# Editing a nanobody against GatD

The target is GatD, the glutamine-hydrolyzing subunit of lipid II isoglutaminyl synthase from Actinomycetota. The nanobody covers a surface made of a short stretch of strand and loop, together with helices and a loop near the target's C-terminus.

Target sequence: MTVTFLHLFPQQLGLNGETGNLDCLVKRLQWSGIEARVVVFDGSSSIPENIDAVFIGSGTLAGALEALERLGDQQGRLRELASEGVPFFALGLGWEILGESIQLLDGKLITGSGIFPSRSVRTKERASAECFGFDDFDNLTTGYANHSAEIELFEGVHPLIQLKAGFGNSSMSFAGLRPSEGLIAGNLMASRLNGPLLPLNPHLADQFLDLVSKKSRFSYRQESKEAEKADSYATRARIELSQRLAR

Starting binder: QVQLVESVGGLVQPGDSLRLSCAASGPTYSIKTMAWFRQVPGKEREFVSHIGWEGNTRYADSVEGRFTISRDSAKRTVYLQMNTLAPEDTAAYYCAAIFLSYVPYGEPENYDSWGQGTLVTVSS

Folding the sequences together gives this model.
Amino acid sequence: MTVTFLHLFPQQLGLNGETGNLDCLVKRLQWSGIEARVVVFDGSSSIPENIDAVFIGSGTLAGALEALERLGDQQGRLRELASEGVPFFALGLGWEILGESIQLLDGKLITGSGIFPSRSVRTKERASAECFGFDDFDNLTTGYANHSAEIELFEGVHPLIQLKAGFGNSSMSFAGLRPSEGLIAGNLMASRLNGPLLPLNPHLADQFLDLVSKKSRFSYRQESKEAEKADSYATRARIELSQRLAR
Amino acid sequence: QVQLVESVGGLVQPGDSLRLSCAASGPTYSIKTMAWFRQVPGKEREFVSHIGWEGNTRYADSVEGRFTISRDSAKRTVYLQMNTLAPEDTAAYYCAAIFLSYVPYGEPENYDSWGQGTLVTVSS
């Protein structure tokens, strides 16, 4: 079994160490004895058949808007993949362009691909902070926020992380609720945390690969010595960050 | 394979304290969380508490404030300190471990390894 990742727009959306996130997914499959390959989509051809997972990273607003323009008529194919249950991992502005819309500072509304159940409003202020919180499985999750947008999840859509510190999807809180970060909906996962996110939080990588394994009908359990070593470094980093922030 | 062995439970009076331990052996580096469950005769197993590999802890509402889960420095033994015991706490107590970081810790079916259980009786 060879797992095929579709990597959307690595040139436009490859800043902030985003290749480290996809490399993490590929390596964790390889460490488990599963072959993986990456097919790049840059807008110059149609999306091929037999895609097992879709990955899109973050970048500048200009790069993200260029990527959305280049996606063109292939947006329908991406929506088709999502509706068929192909897992998507989307980061930062890659997440925002695959949402419903992005409202720019001048009020102009950019229509996104409509894959992720969220909408984005660009802001003048930049949210920049170390963050920690917990996912639904009570795993300590950490990273660094560095973005200039509020993201609203659609009614009933679940965030990926409940934050204890830092900036998440929105600066506004409803009824005193704790800030939240990212999105999980069916086989869709998204976040704006950097670090890079997945090497720092390998439990999120494994959660995503579990979704891929169920959709593409192969077994995935991460029990390798390579993962044990990498995960021990990540655990120390997460504990140190959270302890610093909790002081 | 990871094996879990609970300490001997006991018969106690209401208001007493009791400490349970669970020793893990084998490839314990596989463990992502350890938990205590309990089973009252005629009922399903009920989540009591868990401790994650990073040290975070959670408790069922029925025991929060009275029970404390902890772990030794070598991360091979997990303890359950049970204070202010009441007849309602009478149950077989089970130690359990999950090897996956992406499954709910409150669901017994997600646990990969279980101890044999130990009986705690709080007289009425």

All structures and binding effects here, however plausible, are computed rather than measured. Numbering is sequential along each chain, not by an antibody scheme. Each mutant is made from, and compared with, the best binder so far, called the working design.

## Serine 30 to arginine

Q: Is a gain, a loss or no change predicted from serine 30 to arginine?

A: A gain. In CDR1, Ser30 has no steady contact, whereas arginine forms a salt bridge with the target's Glu223. Its length and positive charge probably suit this acidic spot. The edit is kept.

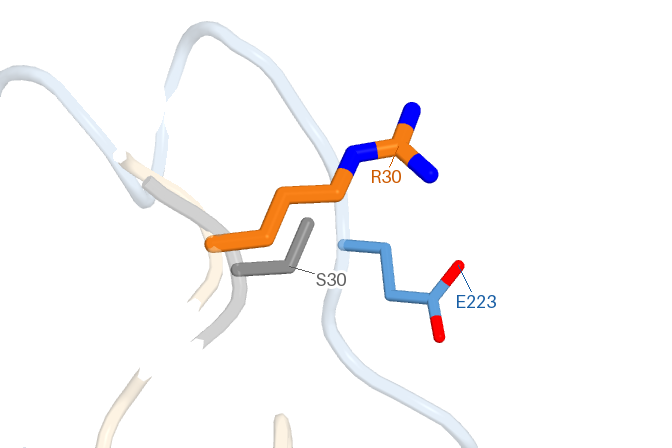
Serine 30 to arginine by the target's Glu223, with the old side chain gray, the new one orange and target residues blue. In every panel, a dashed line is a polar contact in that particular model; a bond that most other predictions lack is treated as absent in the text.

## Glutamate 54 to aspartate, phenylalanine 99 to tyrosine, serine 101 to tyrosine

Q: Should this triple mutant bind better or worse than the working design?

A: Better, by prediction. In CDR2, Asp54 gives up glutamate's salt bridge to the target's Arg238 and its contact with Ile239, but stays against Leu140 and hydrogen-bonds to that residue's backbone.

In CDR3, Phe99 only grazes the target's Arg221, while Tyr99 rests against Glu223. Tyr101 retains serine's backbone hydrogen bond to the target's Asn139, adds packing with Pro202, His203, Asp206 and Asp231, and hydrogen-bonds to Asp231. The binder's Tyr29 and Arg30 also gain packing.

The broader coverage may explain the gain, but this mutant cannot apportion credit. All three edits are kept.

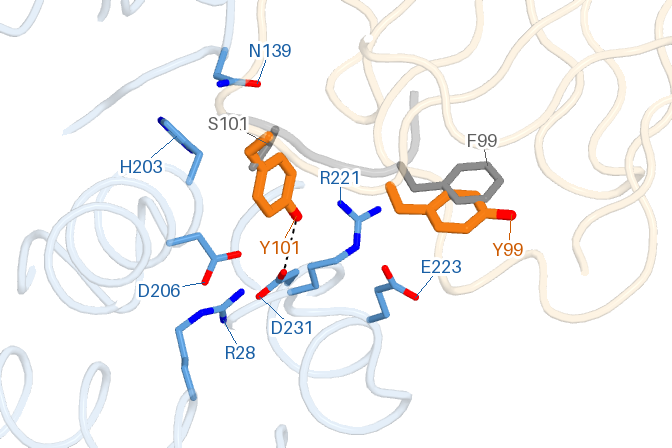
Serine 101 to tyrosine and phenylalanine 99 to tyrosine, with target residues including His203, Asp206, Glu223 and Asp231.

## Glycine 55 to leucine

Q: Does glycine 55 to leucine belong in an affinity-maturation round?

A: Yes; it is predicted to boost binding. Gly55 in CDR2 makes no lasting contact, but leucine lies against the target's Ile239. This hydrophobic pairing seems to outweigh the binder's Tyr101 losing its packing with the target's Asp231. The edit is kept.

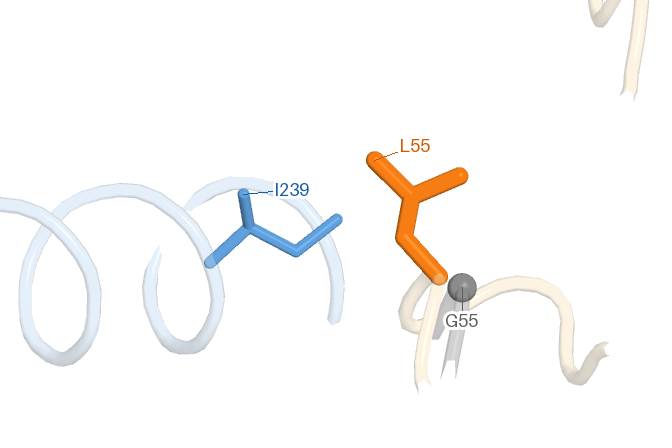
Glycine 55 to leucine beside the target's Ile239.

## Aspartate 112 to valine

Q: Does aspartate 112 to valine loosen the binder's hold?

A: Yes, the predicted hold is greatly reduced. Asp112 in CDR3 forms a salt bridge with the target's Arg221, and uncharged valine finds no steady partner. The binder's Tyr99 also leaves the target's Glu223, and its Tyr102 loses a hydrogen bond to the backbone of the target's Tyr220. The bridge may therefore steady the whole loop. Asp112 stays.

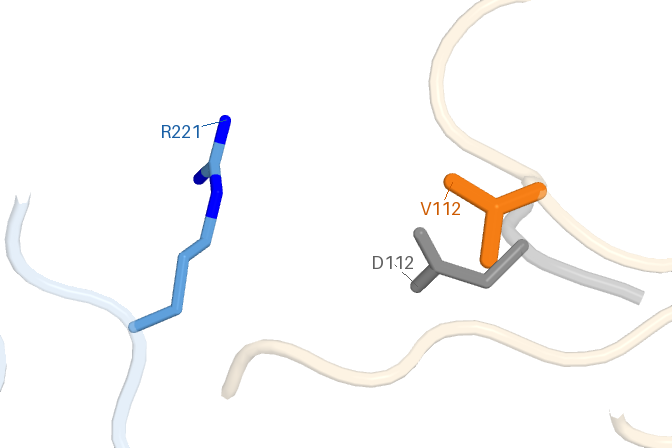
Aspartate 112 to valine near the target's Arg221.

## Arginine 58 to leucine

Q: With arginine 58 to leucine, is binding expected to be more or less avid?

A: Less avid. Arg58, on the CDR2 side, lies against the target's Asp138 and pairs with its charge. Leucine hardly reaches it, and the binder's Asn56 loses a hydrogen bond to the same aspartate. A hydrocarbon side chain seems a poor partner for this carboxylate, and Arg58 stays.

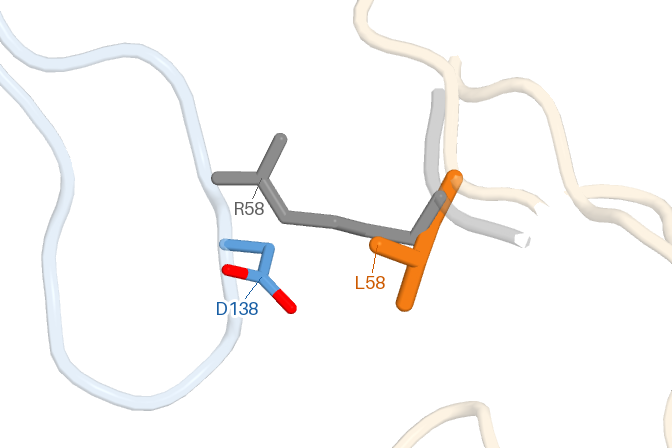
Arginine 58 to leucine beside the target's Asp138.

## Asparagine 56 to aspartate

Q: Does asparagine 56 to aspartate bring a gain, a loss or no change?

A: A large predicted loss. Asn56 in CDR2 touches the target's Phe134 and hydrogen-bonds to both backbone and side chain of Asp138. The mutant cannot be placed reliably on the target. Aspartate lacks the amide's hydrogen-bond donor and would put like charges together, a likely cause. The edit is dropped.

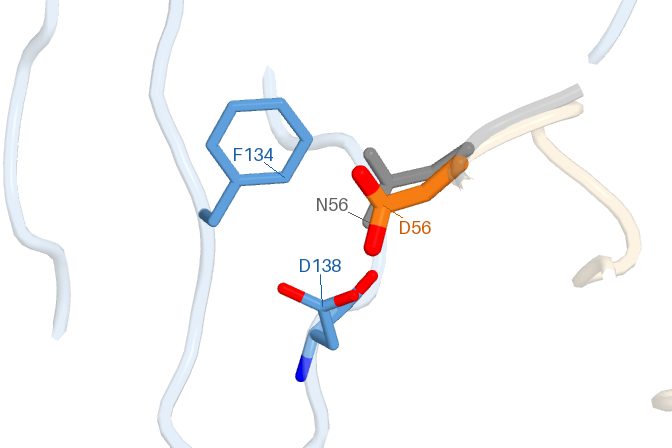
Asparagine 56 to aspartate, overlaid on the earlier design's pose, with the target's Phe134 and Asp138.

## Leucine 100 to glutamate

Q: Before ordering leucine 100 to glutamate, should I expect better or worse binding?

A: Far worse, by prediction. Leu100 in CDR3 leans on the target's Arg221, and with glutamate the binding position becomes uncertain. An acid might look suitable beside arginine, but the site probably needs nonpolar packing, and the binder's Asp112 already pairs with that charge. Leu100 stays.

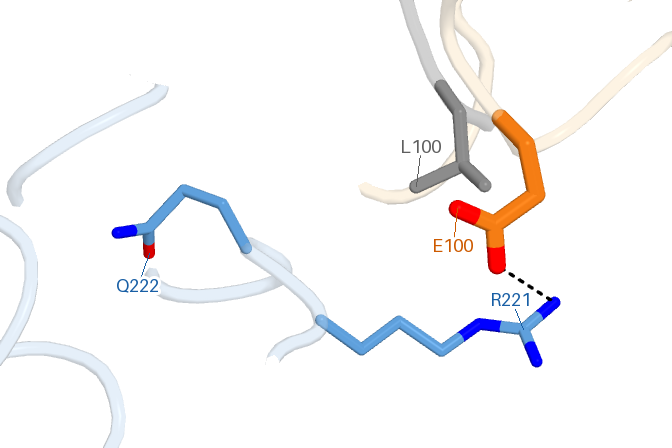
Leucine 100 to glutamate near the target's Arg221 and Gln222.

## Arginine 30 to serine, arginine 58 to threonine, valine 103 to isoleucine

Q: Should these three edits go into affinity maturation together?

A: No; they are predicted to undermine binding severely. The arginines supply salt bridges to the target's Glu223 and Asp138, while Val103 in CDR3 just brushes its Phe137. No trustworthy arrangement emerges for the mutant. Removing both positive charges is a plausible cause, though no single edit can be blamed. None is kept.

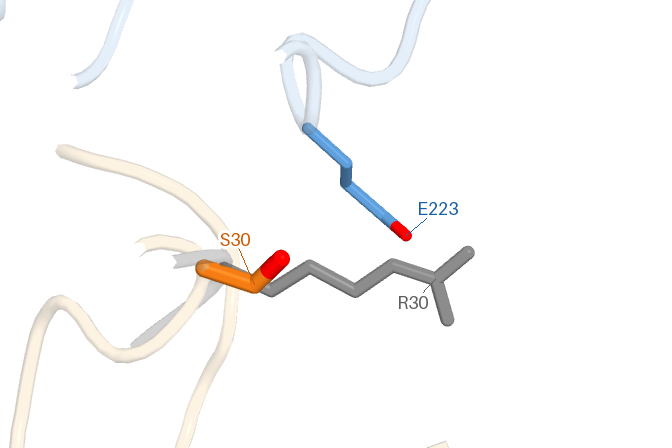
Arginine 30 to serine, overlaid on the earlier design's pose, with the target's Glu223.

## Arginine 30 to asparagine

Q: Does arginine 30 to asparagine weaken the hold?

A: Yes, sharply, in the model. Short, neutral asparagine scarcely meets the target's Glu223, so the salt bridge disappears. The binder's Tyr29, Lys32 and Tyr99 also lose contacts with the target's Ser224, Gln222 and Glu223, respectively. As with serine, polarity alone seems no substitute for reach and charge. Arg30 stays.

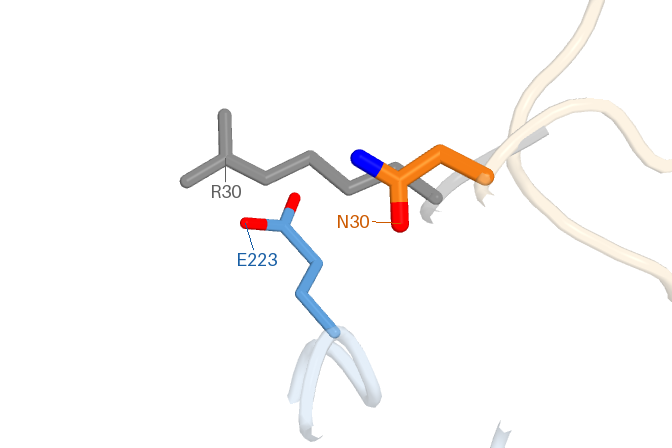
Arginine 30 to asparagine beside the target's Glu223.

## Threonine 33 to serine

Q: Is the threonine 33 to serine mutant predicted to bind more or less avidly?

A: More avidly. Neither residue at this CDR1 position has steady contact with the target. Elsewhere, the binder's Tyr105 gains a hydrogen bond to the target's Asp138, while its Asn56 loses one to that side chain and its Tyr102 loses one to the target's Tyr220 backbone. These exchanges do not clearly explain the gain. The edit is kept.

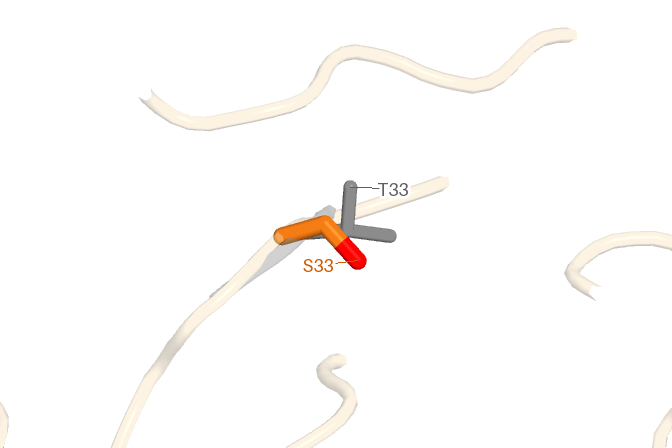
Threonine 33 to serine, with no target residue near enough to draw.

## Tyrosine 29 to phenylalanine

Q: Gain, loss or no change from tyrosine 29 to phenylalanine?

A: A large computed loss. Tyr29 in CDR1 lies along the target's Glu223, Ser224, Lys225 and Glu228, and phenylalanine keeps all but Glu223. The hydroxyl may suit this polar patch, but so small a contact change hardly accounts for the drop. Tyr29 stays.

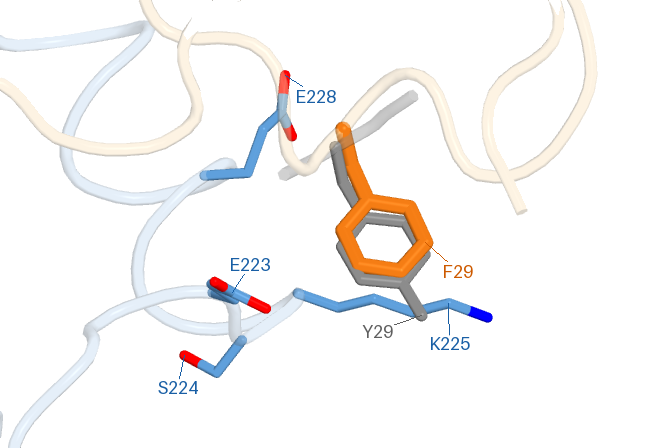
Tyrosine 29 to phenylalanine against the target's Glu223, Ser224, Lys225 and Glu228.

## Tyrosine 105 to phenylalanine

Q: If I order tyrosine 105 to phenylalanine, is binding likely to be better or worse?

A: Neither; the prediction is about the same. This CDR3 ring still sits against the target's Asp138 but no longer hydrogen-bonds to it. The bond appears dispensable, perhaps because the binder's Arg58 also engages that aspartate. The working design retains Tyr105.

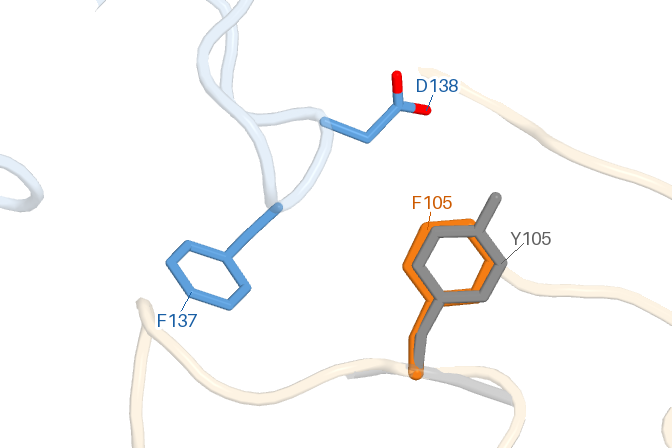
Tyrosine 105 to phenylalanine beside the target's Phe137 and Asp138.

## Tyrosine 102 to phenylalanine

Q: Is tyrosine 102 to phenylalanine worth including in affinity maturation?

A: No; it is expected to weaken binding. Either ring at this CDR3 position nestles against the target's Phe137, Asp206, Gln207 and Asp210, so the contacts leave the loss unexplained. The hydroxyl may simply fit these largely polar surroundings. Tyr102 stays.

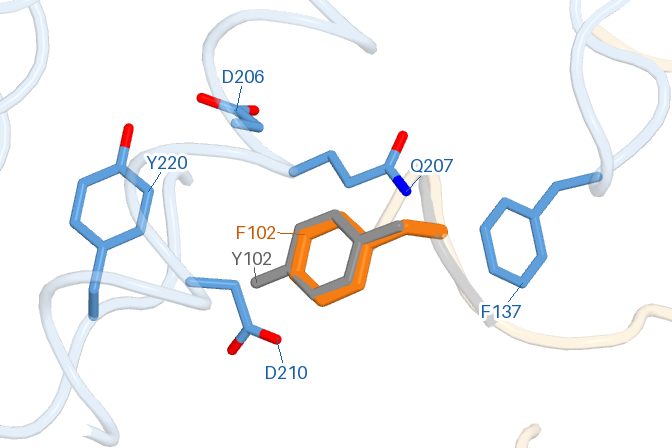
Tyrosine 102 to phenylalanine among the target's Phe137, Asp206, Gln207, Asp210 and Tyr220.

## Lysine 32 to methionine

Q: Does lysine 32 to methionine reduce the hold on the target?

A: Yes, the modelled hold is far weaker. Lys32 in CDR1 hydrogen-bonds to the backbone of the target's Gln222, and the mutant has no dependable placement. Methionine is similarly long but has no charged amine, which suggests that the amine matters. The edit is dropped.

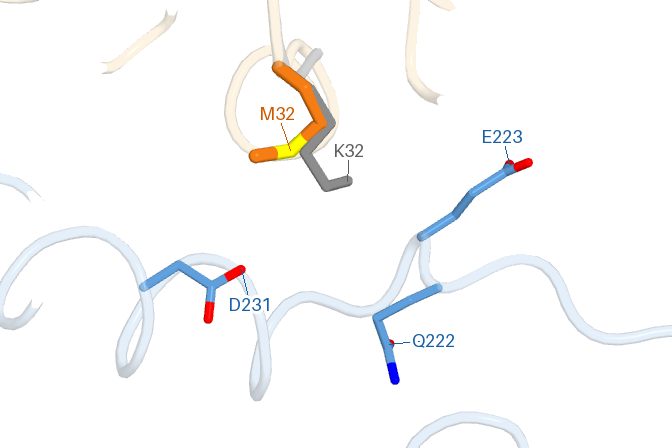
Lysine 32 to methionine, overlaid on the earlier design's pose, with the target's Gln222, Glu223 and Asp231.

## Tyrosine 101 to serine

Q: Should the tyrosine 101 to serine mutant bind more or less avidly?

A: Less avidly, by prediction. Serine preserves the backbone bond to the target's Asn139 and contact with His203, but loses Pro202, Asp206 and the hydrogen bond to Asp231. A hydrogen bond to the target's Asp138 also passes from the binder's Tyr105 back to its Asn56. This reversal isolates one of the three earlier joint edits and suggests that tyrosine's bulk and reach help. Tyr101 stays.

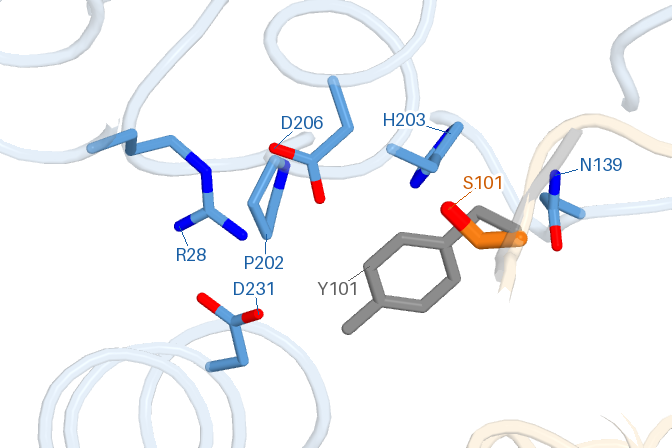
Tyrosine 101 to serine, with target residues including Asn139, Pro202, His203, Asp206 and Asp231.

## Valine 103 to threonine

Q: What is predicted for valine 103 to threonine: gain, loss or no change?

A: A loss. Both residues only skim the target's Phe137, and the binder's Tyr101 even regains packing with the target's Asp231, so contacts offer no explanation. Threonine matches valine's shape, leaving added polarity as a possible cause. Val103 stays.

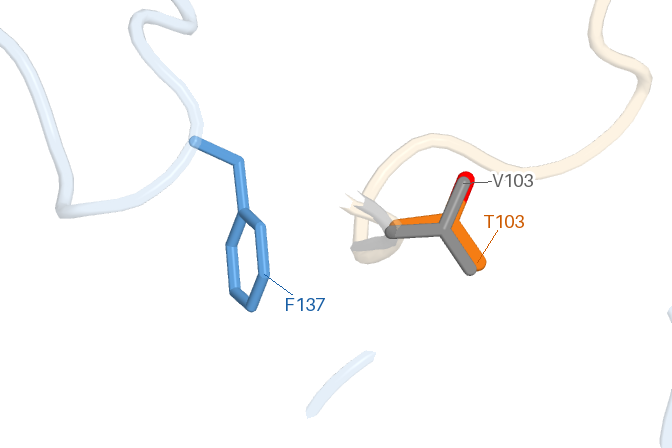
Valine 103 to threonine near the target's Phe137.

## The resulting design

The best design carries Arg30, Ser33, Asp54, Leu55, Tyr99 and Tyr101. It is predicted to bind far better than the starting binder, with a confidently modelled interface.

Final binder: QVQLVESVGGLVQPGDSLRLSCAASGPTYRIKSMAWFRQVPGKEREFVSHIGWDLNTRYADSVEGRFTISRDSAKRTVYLQMNTLAPEDTAAYYCAAIYLYYVPYGEPENYDSWGQGTLVTVSS

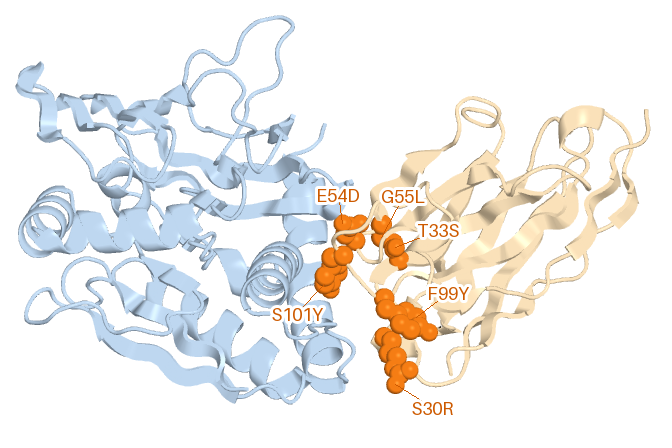
The whole complex, with the target pale blue, the binder pale orange and side chains that differ from the start as orange spheres.

## What this target wants

The predictions favor matched charges: binder Arg30 against the target's Glu223, Arg58 against its Asp138, and Asp112 against its Arg221. They also favor hydrogen-bond donors, with binder Lys32 at the target's Gln222 backbone and Asn56 at its Asp138 backbone.

For packing, they favor binder Leu55 on the target's Ile239 and Leu100 on its Arg221. Tyrosine is preferred at binder positions 29, 101 and 102, which cover largely polar patches, while position 105 accepts phenylalanine too. Ser33 and Val103 are preferred over threonine for unclear reasons, and Asp54 and Tyr99 are never tested alone.

The predictions argue against neutralizing the binder's charged anchors, placing acids at its positions 56 or 100, shrinking Tyr101, or removing the hydroxyls of Tyr29 and Tyr102.